Substitutions in a nanobody against a Campylobacterota plasmid stabilization protein

Target, a plasmid stabilization protein from Campylobacterota: MEQSVRFDLEFDVIVQFIAKDSPLRALKFFDEVIDKIENIPNNPYAYRKKENAIDKNVRELIYKGYTIPFEIDNKKQKIIILGIFNQNLWE

Starting nanobody: DVQLVESGGGLVHPGGSLRLSCAASGRTLGIYMMGWFRQAPGKDREFVAAIIWSRGRTYYADSVQGRFTISRDNDKNSVYLQMNSLKPEDTAVYYCAARGRGRSSSSTELFRYWGRGTQVTVSS

This is the structural model for those sequences.
């Protein structure tokens, strides 16, 4: 399991945003996302494919309105977390 | 499998300072978050402060923001709570808590491990 720099920065921004309202909710969100991500290797192909992902074997974890794209690298047998963004901003 | 031991509590006058320590031992490798809670007699346990290992981010309850500082040591086995400008309403038992990787349940409790607490009394 590997977390990209993009994911780390995006995640930090979201957690700090939630913390302005409630620090405890931000900590809980942080923990819940980590728990969901750490579960991905148990069955990575059970997650939906990212639309228009052509050549990267990319799938998506959806949690509480956030989209967390990840890449399955079969050659290195690892999961790469690519980012996290608020899906509600697309509506 | 993780033990947390608080220390540094005591009696202090309003406006004074105390530094609480929490030493974690046992299977500490997976810990990625530690924090402090407090409970006054007859009240619910309330959040005080927390620190996340990644990026060293710290978080505080509104009631202590600007007065308390949470930090950790370089070996990642201990956290501290520097409490300044203490008020009588800060009087409580202070508990250290920890969250680690490898949890096997979807429990709603954020922190799984808890210390026994250390008493802080702020009185004139």
């Amino acid at each position: 399991m590997e977390q990209s720099v993009r994911f780390d920065l995006e995640f930090d921004v979201i957690v700090q945003f939630i913390a302005k309202d409630s620090p405890l909710r931000a900590l809980k969100f942080f923990d819940e996302v980590i728990d969901k991500i750490e579960n991905i290797p148990n069955n990575p192909y059970a997650y939906r494919k990212k639309e228009n992902a052509i050549d990267k074997n990319v799938r998506e974890l959806i949690y509480k309105g956030y989209t967390i794209p990840f890449e399955i690298d079969n050659k290195k047998q690892k999961i790469i977390i690519l980012g996290i963004f608020n899906q509600n901003l697309w509506e | 499998d993780v033990q947390l031991v608080e220390s540094g509590g005591g009696l202090v006058h309003p406006g004074g300072s105390l530094r609480l320590s929490c030493a974690a031992s046992g299977r500490t490798l997976g810990i990625y978050m530690m924090g402090w809670f407090r409970q006054a007699p007859g009240k619910d346990r309330e959040f005080v402060a927390a620190i996340i290992w990644s990026r060293g981010r710290t978080y505080y309850a509104d009631s202590v923001q600007g007065r308390f500082t949470i930090s950790r040591d370089n070996d990642k086995n201990s956290v501290y709570l520097q409490m300044n400008s203490l008020k009588p309403e800060d009087t409580a038992v202070y508990y250290c808590a920890a969250r680690g990787r490898g949890r096997s349940s979807s429990s709603t409790e954020l922190f799984r491990y808890w210390g026994r607490g250390t008493q802080v009394t702020v009185s004139s």

The site is a helical surface of the target, with a hydrophobic middle around Leu27 and Phe30. Asp8 and Asp12 border it on one side, and Asp31, Asp35 and Glu38 on the other. The nanobody, numbered sequentially along its chain, covers the middle with Tyr32 and Met33 of CDR1, framework Phe47, and Ala50, Ile52 and Tyr59 of CDR2, helped by Leu110 of CDR3. Its Arg57, Arg99 and Arg101 form salt bridges with target Asp12, Asp31 and Glu38, respectively.

All structures and binding outcomes here are computational estimates, and none has been measured. Every substitution is in the nanobody, and each variant is compared with the parent sequence, meaning the best design up to that point.

The variant p.Met33Ile + p.Arg55Phe + p.Arg57Ser is predicted to be advantageous and becomes the parent sequence. In CDR2, Arg55 rests only against target Asp12, whereas Phe55 also reaches Asp8, Phe11 and Phe30. Ile33 keeps target Leu27 and adds Phe30. Ser57 trades the arginine's salt bridge and its hydrogen bond to target Gln16 for a hydrogen bond to Asp12. Better burial of the target's aromatic rings may outweigh the lost charge pair, though no single substitution can take the credit.

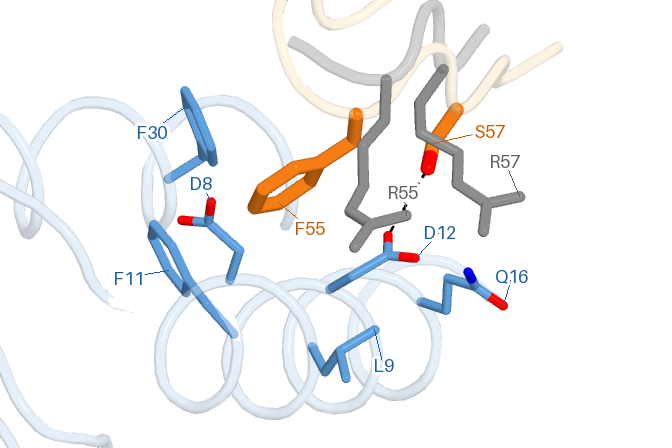
Substitutions p.Arg55Phe + p.Arg57Ser near target Asp8, Phe11, Asp12, Gln16 and Phe30, with old side chains gray, new ones orange and target residues blue. Only one of the repeated predictions is pictured each time, with dashes for its possible hydrogen bonds; some don't hold up in repeat predictions, and the text doesn't count them.

With p.Tyr32Phe + p.Ser57Asn + p.Ser106Tyr, predicted affinity is lower, and the parent sequence stays. Phe32 lacks the hydroxyl to bond with target Asp31, Asn57 loses the hydrogen bond to Asp12, and Tyr106 in CDR3 only grazes target Lys28. The nanobody also shifts, taking Ile33 off target Phe30 and Phe55 off Asp8 and Phe11, so the cost may be spread across the interface.

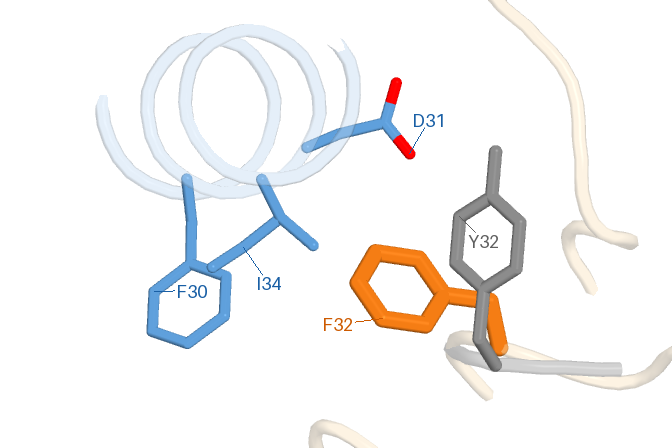
Substitution p.Tyr32Phe beside target Phe30, Asp31 and Ile34, with the old binder laid onto the new pose.

Predicted binding is much weaker for p.Ile52Trp + p.Phe55Leu. Trp52 leaves target Leu27 and takes over the patch that Phe55 covers in the parent sequence, while Leu55 lies against target Asp8, Leu9 and Asp12. Farther away, Tyr32 loses its hydrogen bond to target Asp31 and Arg101 its salt bridge to Glu38, although the nanobody's Gly102 backbone now bonds to that glutamate. The bulky indole may be upsetting the fit well beyond CDR2.

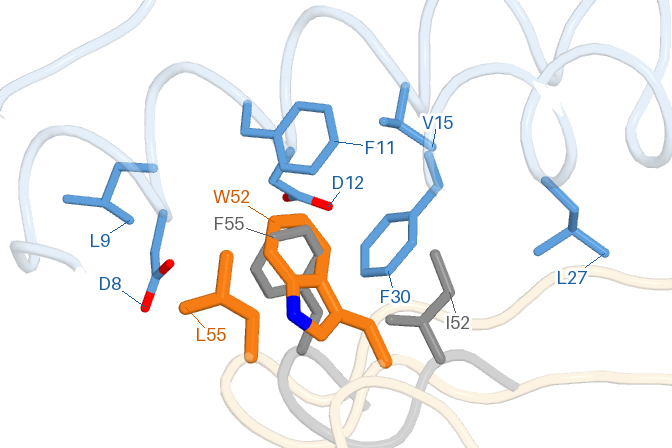
Substitutions p.Ile52Trp + p.Phe55Leu among target Asp8, Leu9, Phe11, Asp12, Leu27 and Phe30.

The pair p.Phe55His + p.Tyr59Trp is predicted to be severely damaging. No reliable placement emerges, so only the old contacts can guide us. Histidine brings polarity to the position facing target Phe11 and Phe30, and tryptophan may be too large where Tyr59 fits against target Val15, Ala19 and Leu27.

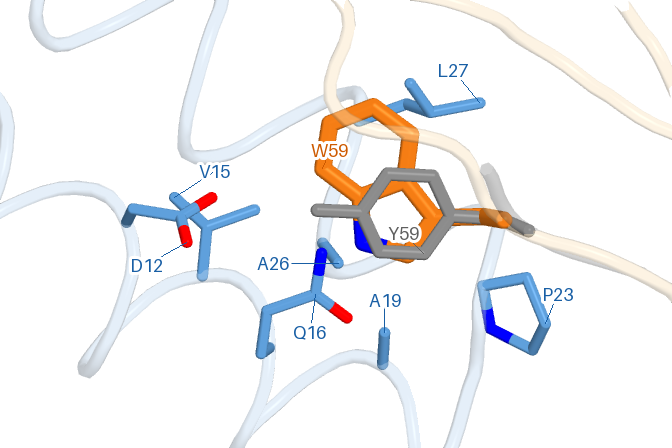
Substitution p.Tyr59Trp with target Val15, Gln16, Ala19 and Leu27.

The variant p.Ile33Leu + p.Ser105Gly + p.Ser107Arg is predicted to be tolerated, with no gain to carry forward. Leu33 still touches target Leu27 but lets go of Phe30, which suggests that this particular contact is dispensable. Positions 105 and 107, in CDR3, make no lasting contact before or after.

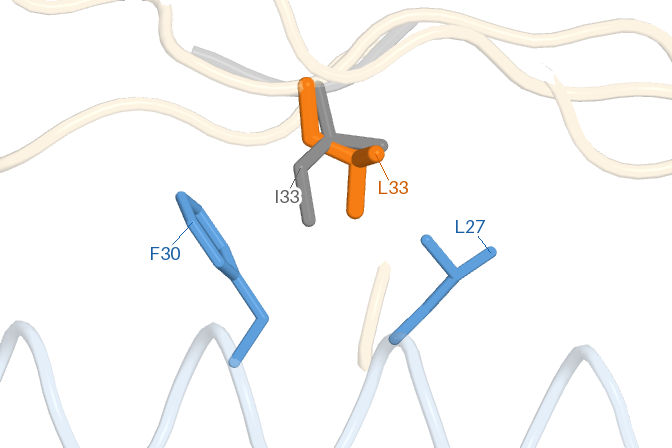
Substitution p.Ile33Leu next to target Leu27 and Phe30.

Predicted affinity is essentially unchanged by p.Ile33Val + p.Arg99Asp, and the parent sequence is kept. Val33 preserves the contacts with target Leu27 and Phe30. Asp99 replaces a CDR3 salt bridge with a like charge beside target Asp31, which would ordinarily be costly. However, Arg101 now pairs with that aspartate, and Tyr32 moves its hydrogen bond from target Asp31 to Glu38. This rearrangement plausibly compensates.

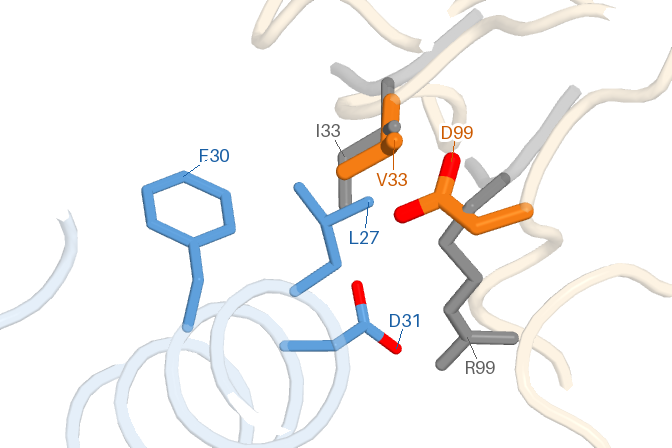
Substitutions p.Ile33Val + p.Arg99Asp facing target Leu27, Phe30 and Asp31.

For p.Arg99Tyr + p.Ser105Asn, predicted affinity is far lower. Tyr99 offers target Asp31 a hydrogen bond in place of the salt bridge, while Asn105 remains off the interface. Tyr32 loses both its packing against target Phe30 and its bond to Asp31. Here no other arginine takes over the acid, and the new ring may also disturb CDR1.

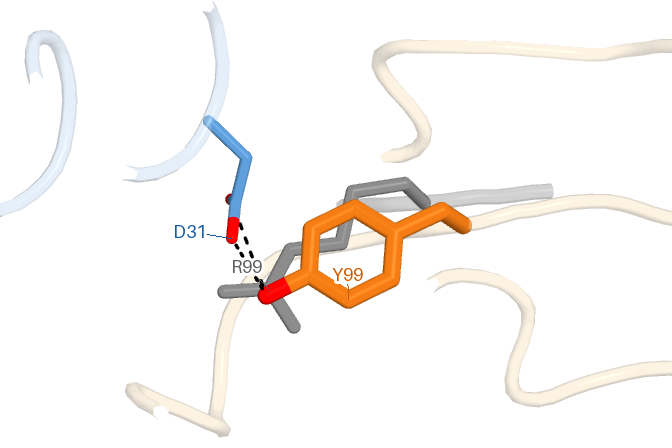
Substitution p.Arg99Tyr beside target Asp31.

Combining p.Tyr59Lys + p.Ser106Tyr makes predicted binding much weaker and leaves the pose uncertain. Ser106 has no stable contact to lose, but Tyr59 covers target Val15, Ala19 and Leu27. A flexible, charged lysine is probably a poor match for that nonpolar surface, although its effect is not isolated.

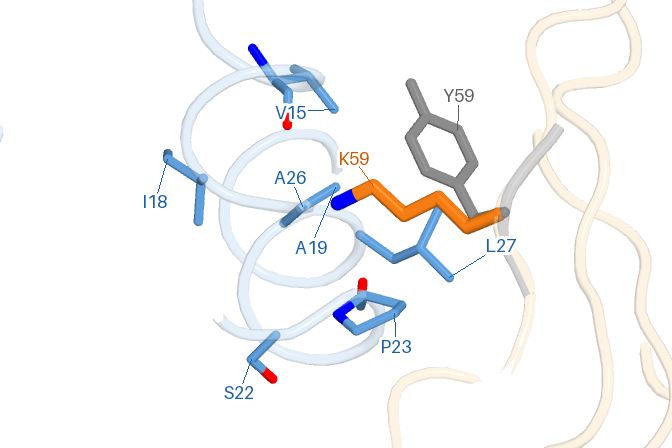
Substitution p.Tyr59Lys near target Val15, Ala19 and Leu27, with the variant laid onto the earlier design's pose.

The variant p.Ile52Ser + p.Ser57Gly + p.Arg101Tyr is predicted to be highly damaging, and the complex cannot be modelled with confidence. It removes the side chains that pack against target Leu27 and Phe30, hydrogen-bond to Asp12 and pair with Glu38. Any of these losses could matter.

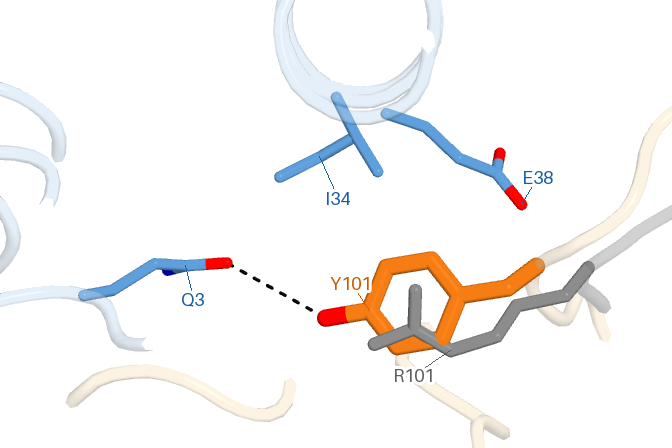
Substitution p.Arg101Tyr with target Gln3, Ile34 and Glu38.

With p.Gly30Arg + p.Tyr32Leu in CDR1, predicted affinity is higher, and both substitutions enter the parent sequence. The contacts do not explain this. Arg30, like the glycine, has no steady partner, and Leu32 only brushes target Phe30, Asp31 and Ile34, giving up the tyrosine's packing and hydrogen bond. Extra positive charge near an acidic surface might help, but that is conjecture.

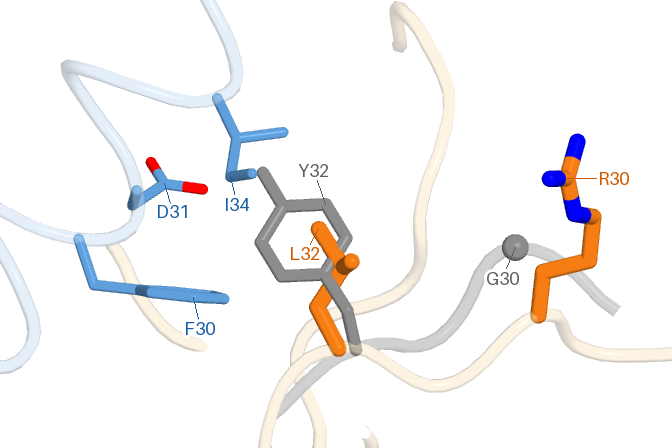
Substitutions p.Gly30Arg + p.Tyr32Leu with target Phe30, Asp31 and Ile34.

The CDR3 pair p.Ser105Asp + p.Ser107Gly is predicted to be tolerated but no better, and is not kept. Neither position engages the target in either sequence, which fits the neutral result.

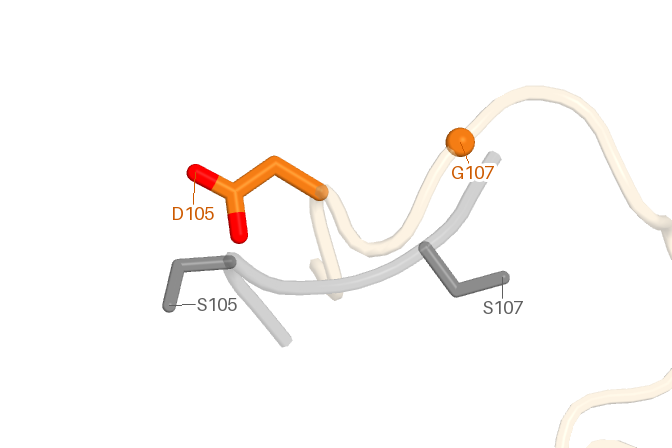
Substitutions p.Ser105Asp + p.Ser107Gly, with no target residue close enough to draw.

Predicted binding becomes far weaker with p.Leu32Gln + p.Ala50Asn, for which there is no trustworthy pose. In the parent sequence, Leu32 lightly touches the area around target Phe30 and Ala50 just reaches Leu27. A light contact need not mean spare room: asparagine may crowd position 50, and both substitutions would bring polar amides to a largely hydrophobic surface.

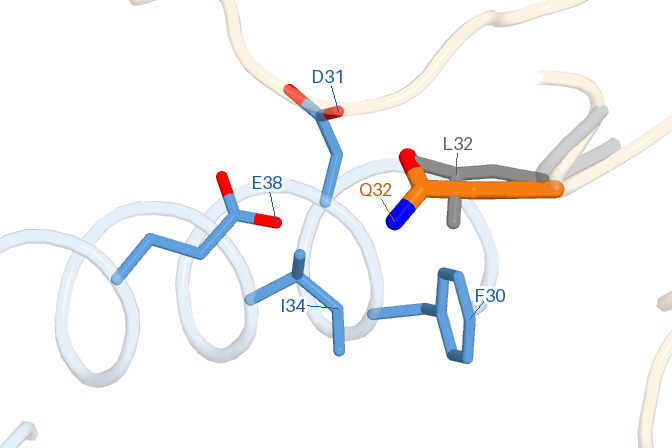
Substitution p.Leu32Gln near target Phe30, Asp31, Ile34 and Glu38.

The variant p.Ile52Trp + p.Arg101Asn has much lower predicted affinity, and its position on the target is unresolved. Asparagine cannot reproduce the salt bridge from Arg101 to target Glu38, and tryptophan may overfill the place where Ile52 meets Leu27 and Phe30. This echoes the earlier Trp52 variant, though neither tests it alone.

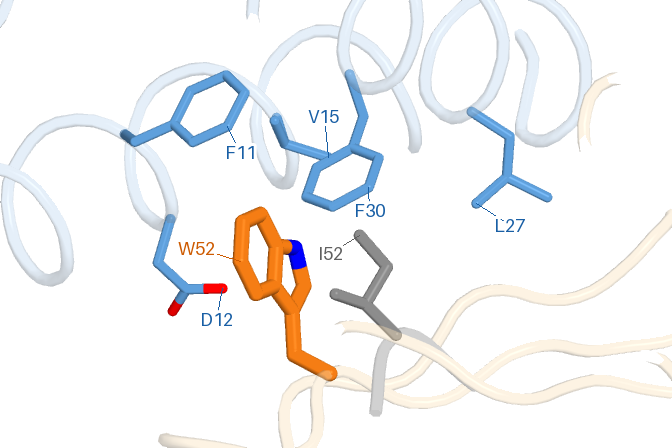
Substitution p.Ile52Trp among target Phe11, Asp12, Val15, Leu27 and Phe30.

For p.Ser107Gly + p.Arg112Asn, predicted binding is stronger, and this variant becomes the parent sequence. Neither CDR3 position has a persistent contact before or after, so the interface offers no explanation. Gly107 brings no gain alongside Asp105, which could point to Asn112 or to the combination, perhaps acting through loop conformation.

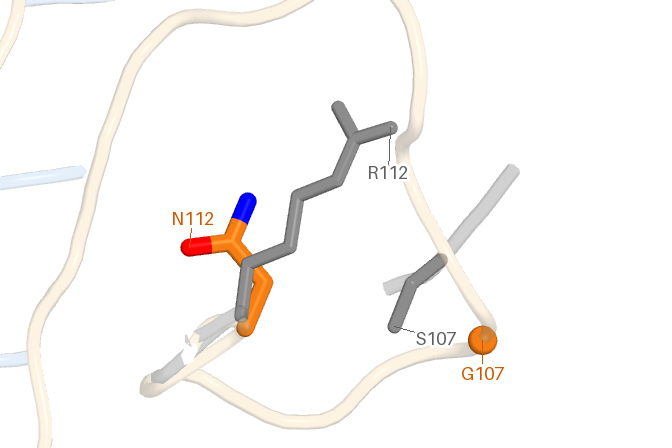
Substitutions p.Ser107Gly + p.Arg112Asn, with the old binder laid onto the new pose and no target residue near enough to draw.

Together, p.Arg30His + p.Leu32Phe + p.Ile52Val are predicted to be very damaging. His30 stays clear of the target, and Phe32 settles against target Phe30. The shorter Val52 retains that ring but loses target Leu27, and Phe55 comes away from both Phe11 and Phe30. Loosened hydrophobic packing in CDR2 is a likely cause.

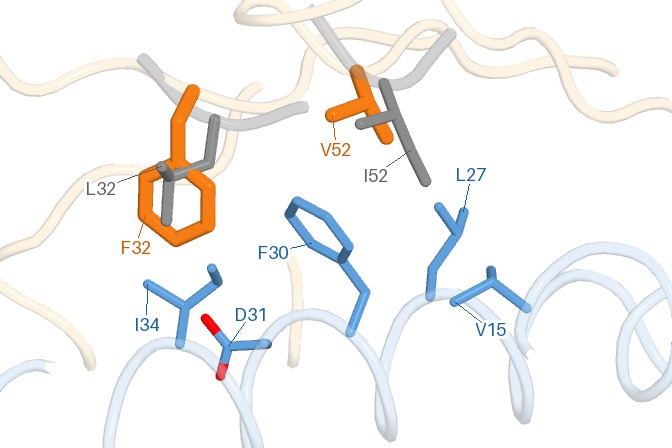
Substitutions p.Leu32Phe + p.Ile52Val with target Val15, Leu27, Phe30, Asp31 and Ile34.

Predicted affinity is lower with p.Phe55Asn + p.Arg101Leu. Asn55 hardly reaches target Asp12 and gives up the ring's contacts with Asp8, Phe11 and Phe30. Leu101 lies against target Glu38 but cannot pair with its charge. The chemistry seems mismatched at both sites, with a polar group by the aromatic patch and a hydrocarbon by the acid.

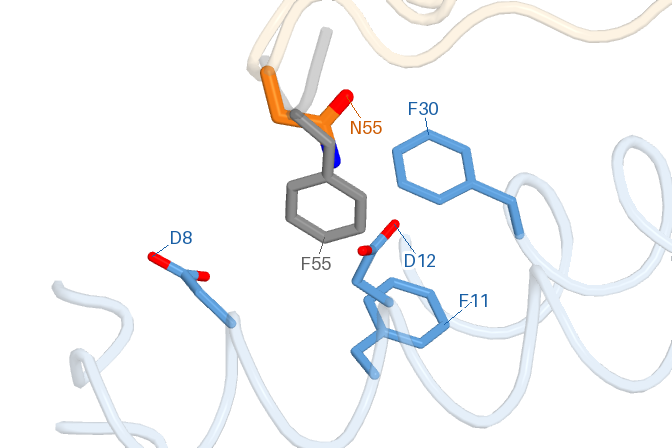
Substitution p.Phe55Asn near target Asp8, Phe11, Asp12 and Phe30.

The variant p.Phe55Tyr + p.Ser57Ile shows much weaker predicted binding. Tyr55 gains hydrogen bonds to target Gln3 and Asp8 but no longer packs against Phe11 or Asp12. Ile57 touches target Asp12 without the serine's hydrogen bond. The new polar contacts apparently fail to repay these losses, though the two substitutions cannot be judged separately.

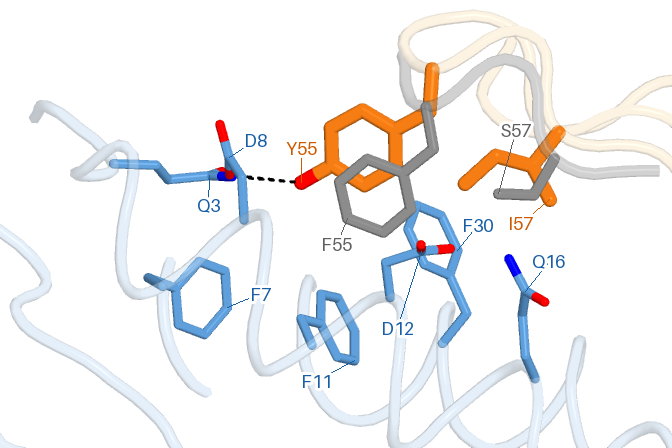
Substitutions p.Phe55Tyr + p.Ser57Ile among target Gln3, Asp8, Phe11, Asp12 and Phe30.

The CDR1 pair p.Arg30Asn + p.Leu32Trp is predicted to be damaging and is not kept. Trp32 sits more firmly on target Asp31 and Ile34 than leucine does, while position 30 remains without a partner. More contact therefore does not ensure a better prediction, and either the added bulk or the lost positive charge could be responsible.

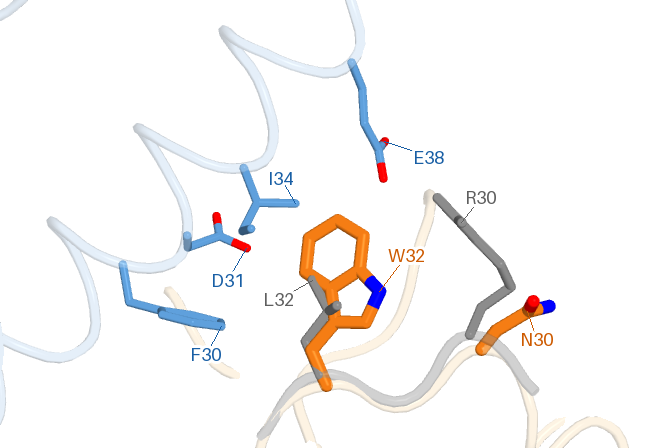
Substitutions p.Arg30Asn + p.Leu32Trp with target Phe30, Asp31, Ile34 and Glu38.

The best design overall carries p.Gly30Arg + p.Tyr32Leu + p.Met33Ile + p.Arg55Phe + p.Arg57Ser + p.Ser107Gly + p.Arg112Asn. Its predicted binding is far stronger than that of the starting nanobody, and its interface is modelled with confidence.

Final nanobody: DVQLVESGGGLVHPGGSLRLSCAASGRTLRILIMGWFRQAPGKDREFVAAIIWSFGSTYYADSVQGRFTISRDNDKNSVYLQMNSLKPEDTAVYYCAARGRGRSSSGTELFNYWGRGTQVTVSS

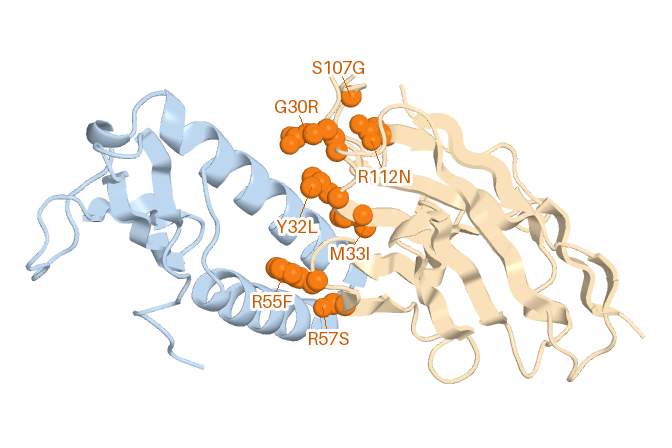
The whole final complex, with the target pale blue, the nanobody pale orange and side chains that differ from the start as orange spheres.

Against this target, the predictions favor a closely fitted hydrophobic center with polar partners for the surrounding acids. Nanobody Ile33 and Ile52 cover target Leu27 and Phe30, Phe55 spans target Phe11 and Phe30, and Tyr59 lies along target Val15, Gln16, Ala19 and Leu27. Position 33 also accepts leucine or valine. Nanobody Phe47 and Leu110 complete the packing around Leu27, but are never varied. At the rim, the favored arrangement has a small hydrogen-bonding Ser57 at target Asp12, Arg99 at Asp31 and Arg101 at Glu38. The one tolerated loss of Arg99 comes with Arg101 taking over its partner. The nanobody's Arg30 with Leu32, and Gly107 with Asn112, are favored as pairs, for reasons the contacts do not reveal.

The predictions argue against resizing Ile52, making position 55 more polar, replacing Tyr59, Ser57 or Arg101, and placing amides at positions 32 and 50 together. Since every variant combines substitutions, these are patterns across variants, and the contribution of each residue remains an inference.